# Mutating an antibody Fv against a PemK/MazF family toxin

The target is a type II toxin-antitoxin system PemK/MazF family toxin: MTNYKRGDIVIVSFVFSDESGVKQRPAVIISTDAYHRQRQEVIIQAVTSRTDRILTGDYLIRDWKQAKLVSPSVATGIIRTVKRDMIIRKLGTLSNYDLNEIEHKLISIIGLKRSVAK

The starting Fv, with heavy (HC) and light (LC) chains each numbered sequentially, is: VH: EVQLVESGGGLVQPGGSLRLSCAASGFTNKNYSMNWVRQAPGKGLEWVGEIITFGKKTTTHYAESVKGRFTISRDDSKNSLYLQMNSLKTEDTAVYYCARDDDTGNYVRDIEGAMYPWGQGTTVTVSS VL: DIVMTQTPLSLSVTPGQPASISCKSSQSLESFYDDIELNWVLQKPGQSPQRLIYEGSHRDSGVPDRFSGSGSGTDFTLKISRVEAEDVGVYYCMQRKKYQTFGQGTKLEIK

Backbone model:
Amino acid sequence: MTNYKRGDIVIVSFVFSDESGVKQRPAVIISTDAYHRQRQEVIIQAVTSRTDRILTGDYLIRDWKQAKLVSPSVATGIIRTVKRDMIIRKLGTLSNYDLNEIEHKLISIIGLKRSVAK
Amino acid sequence: EVQLVESGGGLVQPGGSLRLSCAASGFTNKNYSMNWVRQAPGKGLEWVGEIITFGKKTTTHYAESVKGRFTISRDDSKNSLYLQMNSLKTEDTAVYYCARDDDTGNYVRDIEGAMYPWGQGTTVTVSS
Amino acid sequence: DIVMTQTPLSLSVTPGQPASISCKSSQSLESFYDDIELNWVLQKPGQSPQRLIYEGSHRDSGVPDRFSGSGSGTDFTLKISRVEAEDVGVYYCMQRKKYQTFGQGTKLEIK
């Protein structure tokens, strides 16, 4: 029984429609428990070890060692919905600090209205 | 200790068949993407194909030069990888390696997970 | 199919001097996750191949820091800052974006 939660770092299998194969890549789960209870999907952000280019919506993970990543990594602004059974395994979990920062980036990407900050 | 050992090579005539084996030890091969790579005499490396398991599915993919003639399979009870080669041609003459190509080891560090072994190779000669 | 082209195909270097190997792909090796799907592999004389660099620039465990990989898109470079006698062998770039394709190899020799 595998229950993934928001902030988990997981390895996800991707199947490319152009028959280029299957790739196994790290991702952060950003969907909530309520979402997971009613669906077979999870919503993820792709993670990359490429740190030399930070694009809009990207976040350089501060506590990557605590999250069990082997190198400095970026939670990218690339968001996907995938079937839960495409998750191979859990690597670790983001620190509360990193998860909070990612949430702020997500608000900006999706164009949600935030509380007015002074 | 993580190891891959290939066997089953030999001399075979064009149009013949041969089955190569790759015995894995020190890790459970079904948990990883496994590949066959070959090297013709005096030439460079050429990818032959892969077998990978994701979720409940297992898939194989092949280089165009061998598609339809070669089949990759696994035997979990023996922790072994196989390459069935049919309709062999002289251009299939090569040393055949099995190799682990594990994406997850790039992101999770431990002693066993940091090893990306290639076997020692087994020689296939296709000639009349 | 992604074609990989290495230059030079042969390289003779005085010990202690730098070496540089170029690899060009027929298509971008950047994944939709913004990763680089390129490895560098070394085959020393009489040995099986071994991976040196993954994802364009990350050294495998135990690889000396005189080896470095760089590049993006379709253009990639492997550099050895100071060549040593043990570095002799054939170096391959390998794309893994669409299955796998190796370059032709670059044979490194000591002058």

All structures and binding effects described here are computed predictions, not measurements.

## Candidate 1

In the starting design, the first reference, HC F54 packs against target S13, V15, V22 and M86, HC D103 touches target Q24, and the LC R96 backbone hydrogen-bonds to target K23. True or false: with HC F54H, HC D103N and LC R96G, the Fv binds less well.

Prediction: False; it should bind about as well. HC H54 keeps only target V15 and V22, while the other two positions retain their partners. A backbone hydrogen bond needs no arginine, which may explain why glycine is tolerated. The reference stays.

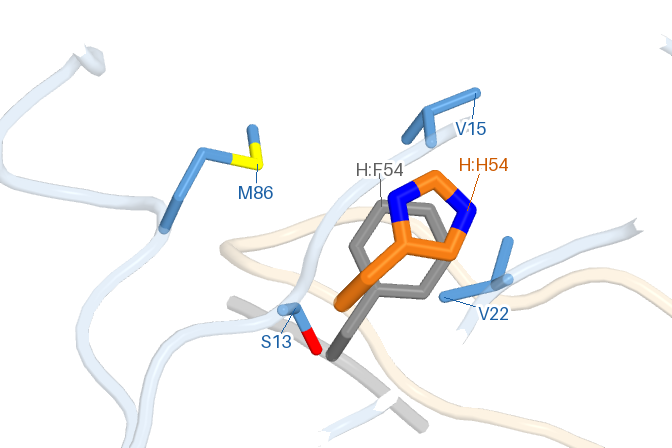
HC F54H beside target S13, V15, V22 and M86, with the old side chain gray, the new one orange and target residues blue. Only one of the repeated predictions is pictured each time, with dashes for its possible hydrogen bonds; a bond that most other predictions lack is treated as absent in the text.

## Candidate 2

LC Y54, in the framework, grazes target V70, while LC H58, in CDR-L2, packs against and hydrogen-bonds to target S49. Would binding be better or worse after LC Y54F and H58W?

Prediction: Worse, as modelled, so neither is kept. No reliable bound structure emerges, leaving no contacts to explain the loss.

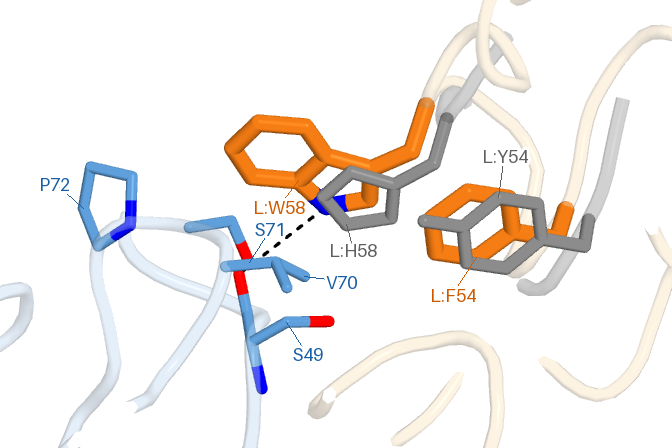
LC H58W and Y54F with target S49, V70, S71 and P72.

## Candidate 3

LC H58 bonds to target S49, and LC K97 only brushes target S20 and K23. How would you characterise the effect of LC H58T and K97H?

Prediction: Very unfavourable; computed binding suffers greatly, and the Fv cannot be placed with confidence. Losing LC H58 is the change shared with Candidate 2, making it a suspect.

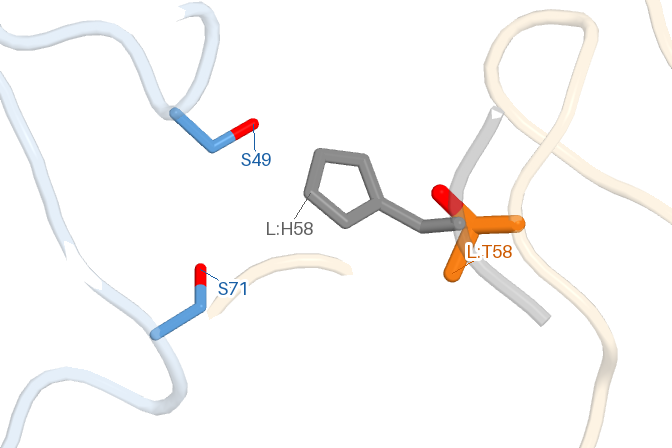
LC H58T with target S49 and S71.

## Candidate 4

HC F54 covers the target patch around V15, HC G55 skims target D85, and LC Y54 skims target V70. Does binding rise after HC F54L, HC G55A and LC Y54F?

Prediction: No, it is expected to stay flat. Leucine keeps all of phenylalanine's partners, suggesting that a ring is optional there. HC A55 makes only glancing contact and LC F54 nothing steady. Tolerance of LC Y54F here points toward LC H58W as the problem in Candidate 2.

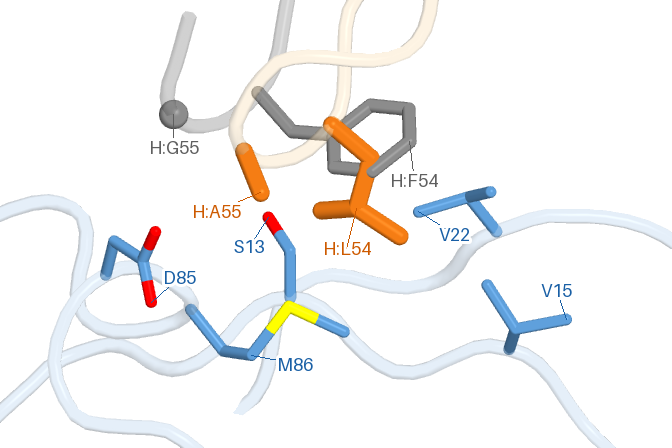
HC F54L and G55A with target S13, V15, V22, D85 and M86.

## Candidate 5

HC I52 rests on target V22, and LC H58 bonds to target S49. Do HC I52Q and LC H58Y hurt binding?

Prediction: Yes, they hurt modelled binding. Both new residues keep their partners and hydrogen-bond to those partners' backbones. Elsewhere, however, HC Y107 loses its hydrogen bond to target R25, and LC E30 its salt bridge to target R53. Accommodating the new side chains may shift the interface.

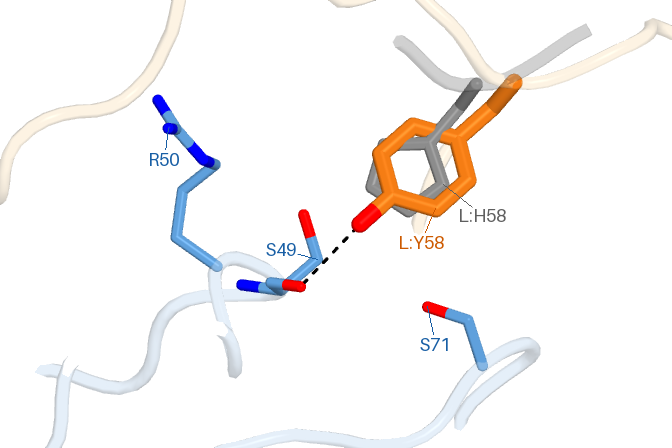
LC H58Y with target S49, R50 and S71.

## Candidate 6

HC D103 touches target Q24, LC D34 bonds to target T48 and salt-bridges R50 and R53, and LC R96 bonds to target K23 despite their like charges. True or false: HC D103E, LC D34Y and LC R96S leave binding weaker than the reference's.

Prediction: False; predicted binding is similar. HC E103 gains a salt bridge to target K23, and LC S96 keeps the backbone bond. LC Y34 trades its salt bridges for a backbone bond to target R50 and packing against target L55, T76 and I78. Gains and losses may cancel.

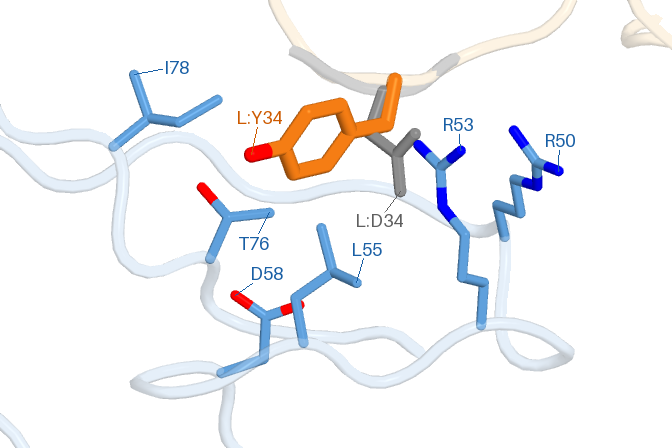
LC D34Y with target R50, R53, L55, D58, T76 and I78.

## Candidate 7

LC F32 lies against target F14, F16 and R80. LC D35 salt-bridges target R25 and bonds to T48, and LC H58 bonds to target S49. Would the Fv bind better or worse after LC F32D, D35Q and H58Y?

Prediction: Worse, as computed. LC D32 hydrogen-bonds to target S17 but sits near the like-charged D18. LC Q35 keeps target T48 but loses R25, and LC Y58 bonds to the target S49 backbone. Any of the three could contribute.

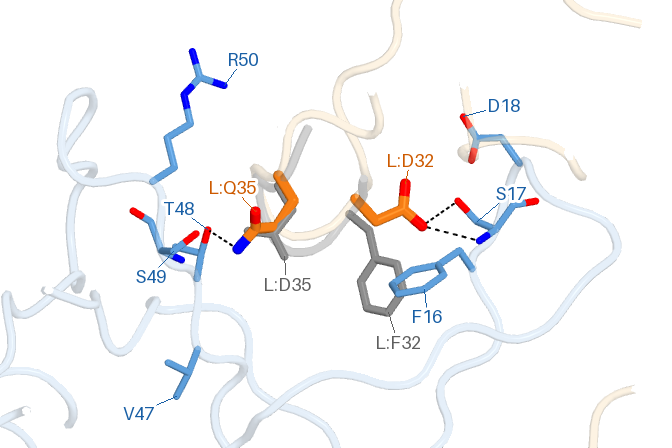
LC D35Q and F32D with target F16, S17, D18 and T48.

## Candidate 8

In CDR-H3, HC T104 lightly contacts target I11 and Q24. HC Y107 packs against target R25 and P26 and hydrogen-bonds to R25 and the V70 backbone. What effect do HC T104H and Y107F have?

Prediction: Neutral; modelled binding is essentially unaltered. HC H104 settles against target I11, while HC F107 loses both bonds but packs against target R25, P26 and S49. The ring probably matters more than its hydroxyl.

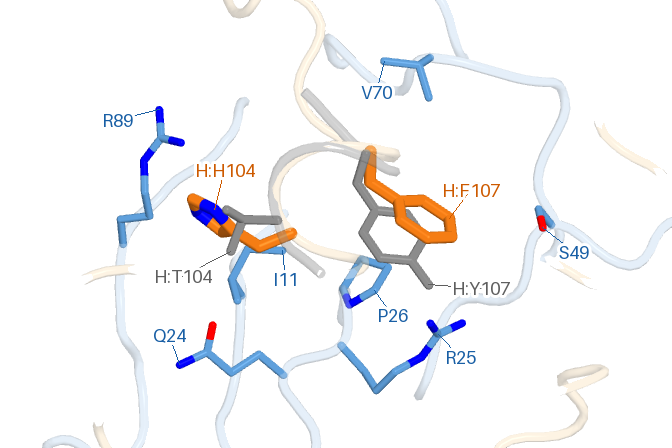
HC Y107F and T104H with target I11, Q24, R25, P26, S49 and V70.

## Candidate 9

HC F54 covers the target V15 patch, LC F32 meets target F14, F16 and R80, and LC K97 brushes target S20 and K23. Do HC F54Y, LC F32Y and LC K97D raise binding?

Prediction: No, it should stay level. HC Y54 covers the same patch, and LC D97 remains peripheral. LC Y32 moves to target I78, while neighbouring LC Y33 picks up target I78 and R80, perhaps compensating.

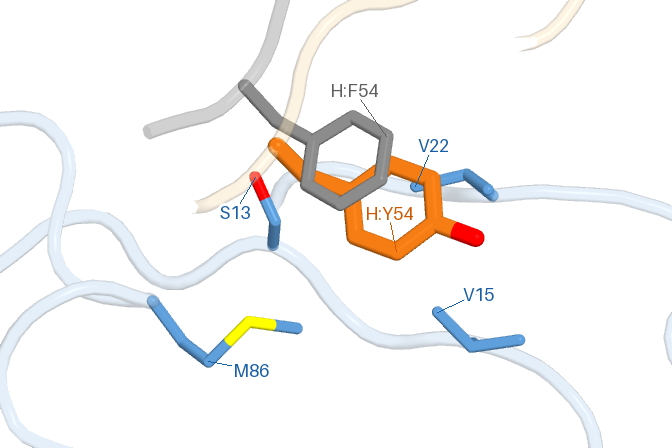
HC F54Y with target S13, V15, V22 and M86.

## Candidate 10

LC H58 bonds to target S49, and the LC R96 backbone to target K23. Does combining LC H58Y with R96S hurt binding?

Prediction: Yes, expected binding falls sharply, and no dependable pose is found. LC R96S was tolerated in Candidate 6, whereas every candidate replacing LC H58 has lost ground. That mutation is the likelier cause, though the size of the drop is unexplained.

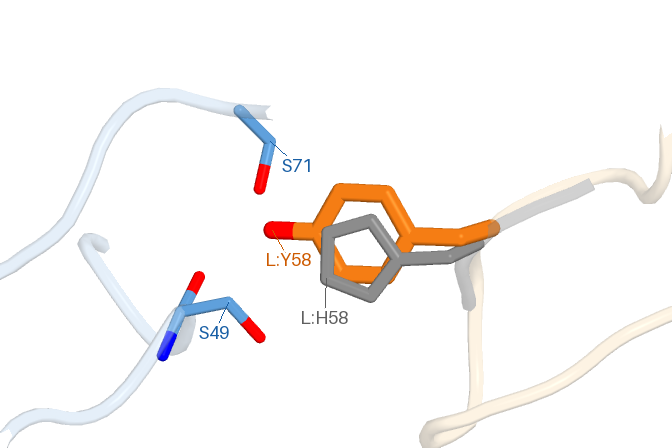
LC H58Y, laid onto the reference's pose, with target S49 and S71.

## Candidate 11

HC D103 and LC R96 contact adjacent target residues, Q24 and K23. True or false: with HC D103E and LC R96Y, the Fv no longer binds as well as the reference.

Prediction: True; it is predicted to bind far less well, with no trustworthy pose to inspect. Candidate 6 tolerated HC D103E alongside a small serine at LC 96, so a bulky tyrosine may crowd this region.

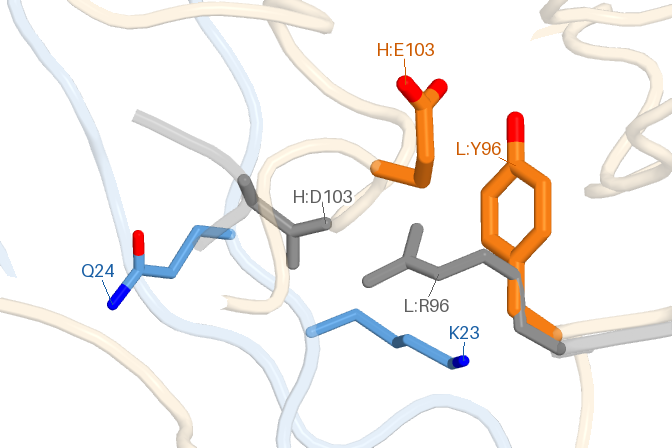
LC R96Y and HC D103E with target K23 and Q24.

## Candidate 12

HC F54 contacts target S13, V15, V22 and M86, and HC R109 leans on target V70. Is binding better or worse after HC F54L and R109F?

Prediction: Neither; computed binding is similar, and the start remains the reference. HC L54 keeps all but target S13, and HC F109 still meets target V70. Both nonpolar sites seem to accept varied side chains.

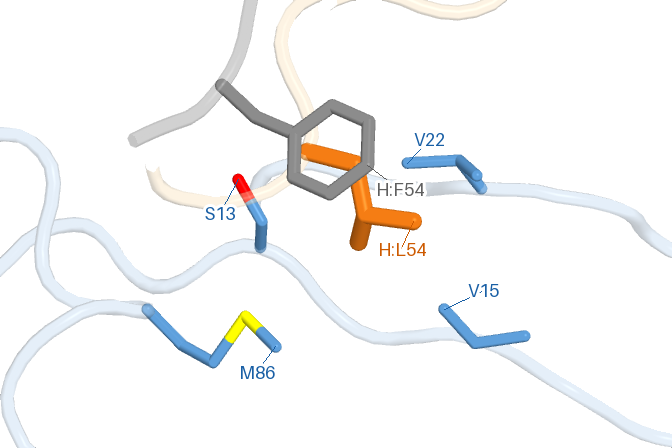
HC F54L with target S13, V15, V22 and M86.

## Candidate 13

HC G55 skims target D85, HC I111 has no lasting target contact, and LC F32 packs against target F14, F16 and R80. How would you characterise the effect of HC G55L, HC I111F and LC F32D?

Prediction: Favourable; modelled binding improves, and this candidate becomes the reference. HC L55 packs against target D85, LC D32 hydrogen-bonds to target S17 at both side chain and backbone, and HC F111 makes no steady contact. The added packing and bonds plausibly help, but no mutation is isolated. LC F32D also appeared in Candidate 7, so its companions there now look more suspect.

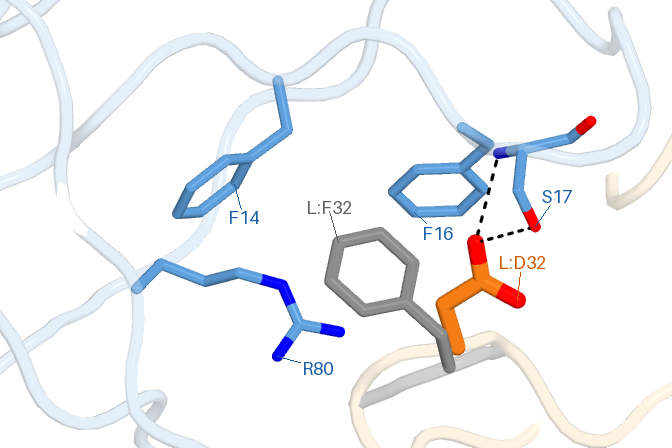
LC F32D with target F14, F16, S17 and R80.

## Candidate 14

In the new reference, HC R109 sits near the like-charged target K65, and LC Y33 nestles among target F14, F16, A46, I78 and R80. Does binding rise after HC R109V and LC Y33F?

Prediction: Yes, it is expected to rise, and both mutations join the reference. HC V109 packs against target V70, while LC F33 keeps tyrosine's partners and adds target R25. Relieving charge repulsion and removing a hydroxyl from a largely nonpolar pocket could each help.

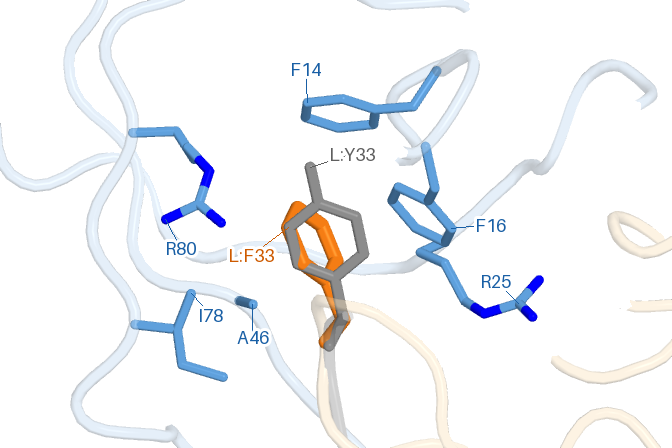
LC Y33F with target F14, F16, R25, A46, I78 and R80.

## Candidate 15

HC N31 grazes target Q24, and LC D34 salt-bridges target R50 and R53. Do HC N31S and LC D34G hurt binding?

Prediction: No, they help predicted binding, and both are carried forward. HC S31 makes a backbone hydrogen bond to target Q24, and LC G34 makes one to target R50. LC E30 still pairs with both arginines, which may make the aspartate dispensable, and glycine may let the loop settle.

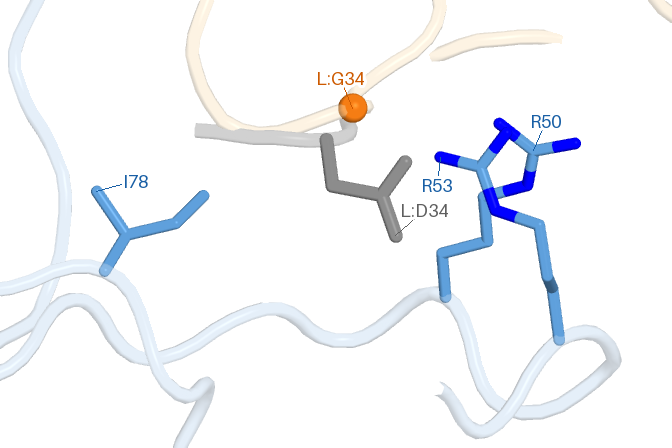
LC D34G with target R50, R53 and I78.

## Candidate 16

HC D103 and LC D35 now both salt-bridge target R25, and they hydrogen-bond to target Q24 and T48, respectively. True or false: with HC D103E and LC D35S, binding falls short of the reference.

Prediction: True; computed binding is far weaker, so neither is kept. HC E103 still holds target Q24, but both salt bridges and the T48 bond disappear. LC E55 pairs with target R25 instead, apparently without making up the loss.

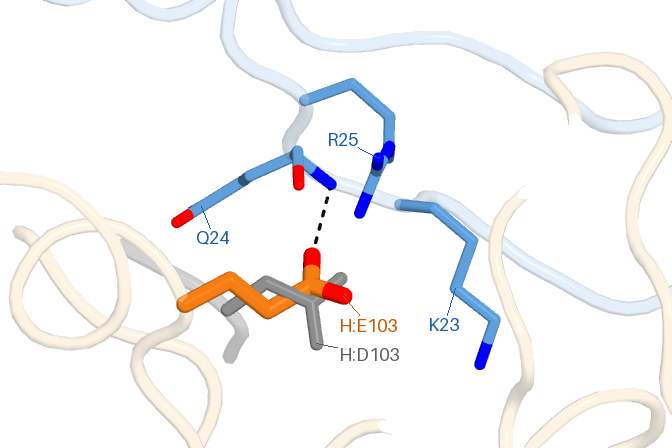
HC D103E with target K23, Q24 and R25.

## The best design

Candidate 15 is the overall best, predicted to bind far better than the start, with a confidently modelled interface. It carries HC N31S, G55L, R109V and I111F, and LC F32D, Y33F and D34G.

Its sequence is: VH: EVQLVESGGGLVQPGGSLRLSCAASGFTNKSYSMNWVRQAPGKGLEWVGEIITFLKKTTTHYAESVKGRFTISRDDSKNSLYLQMNSLKTEDTAVYYCARDDDTGNYVVDFEGAMYPWGQGTTVTVSS VL: DIVMTQTPLSLSVTPGQPASISCKSSQSLESDFGDIELNWVLQKPGQSPQRLIYEGSHRDSGVPDRFSGSGSGTDFTLKISRVEAEDVGVYYCMQRKKYQTFGQGTKLEIK

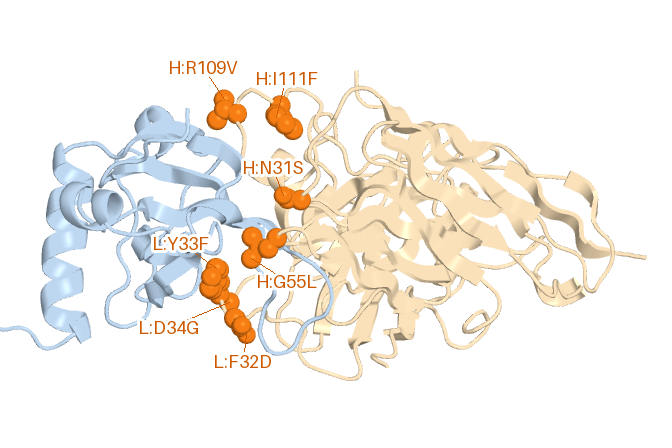
The whole final complex, with the target pale blue, the Fv pale orange and side chains that differ from the start as orange spheres.

## What this target wants

The predictions favour acids facing the target's arginines: LC D35 and HC D103 at R25, and LC E30 at R50 and R53. They also favour hydrogen bonds from LC H58 to target S49 and from LC D32 to target S17, with small residues at HC 31 and LC 34.

For packing, they favour phenylalanine at LC 33 beside target F14 and F16, an aromatic ring at HC 107 against target R25 and P26, and hydrophobic side chains at HC 52, 55 and 109. HC 54 accepts a ring or leucine.

They argue against replacing LC H58, removing the charge at LC 35, or placing tyrosine at LC 96. Because mutations always came in groups, each single-position preference remains an inference.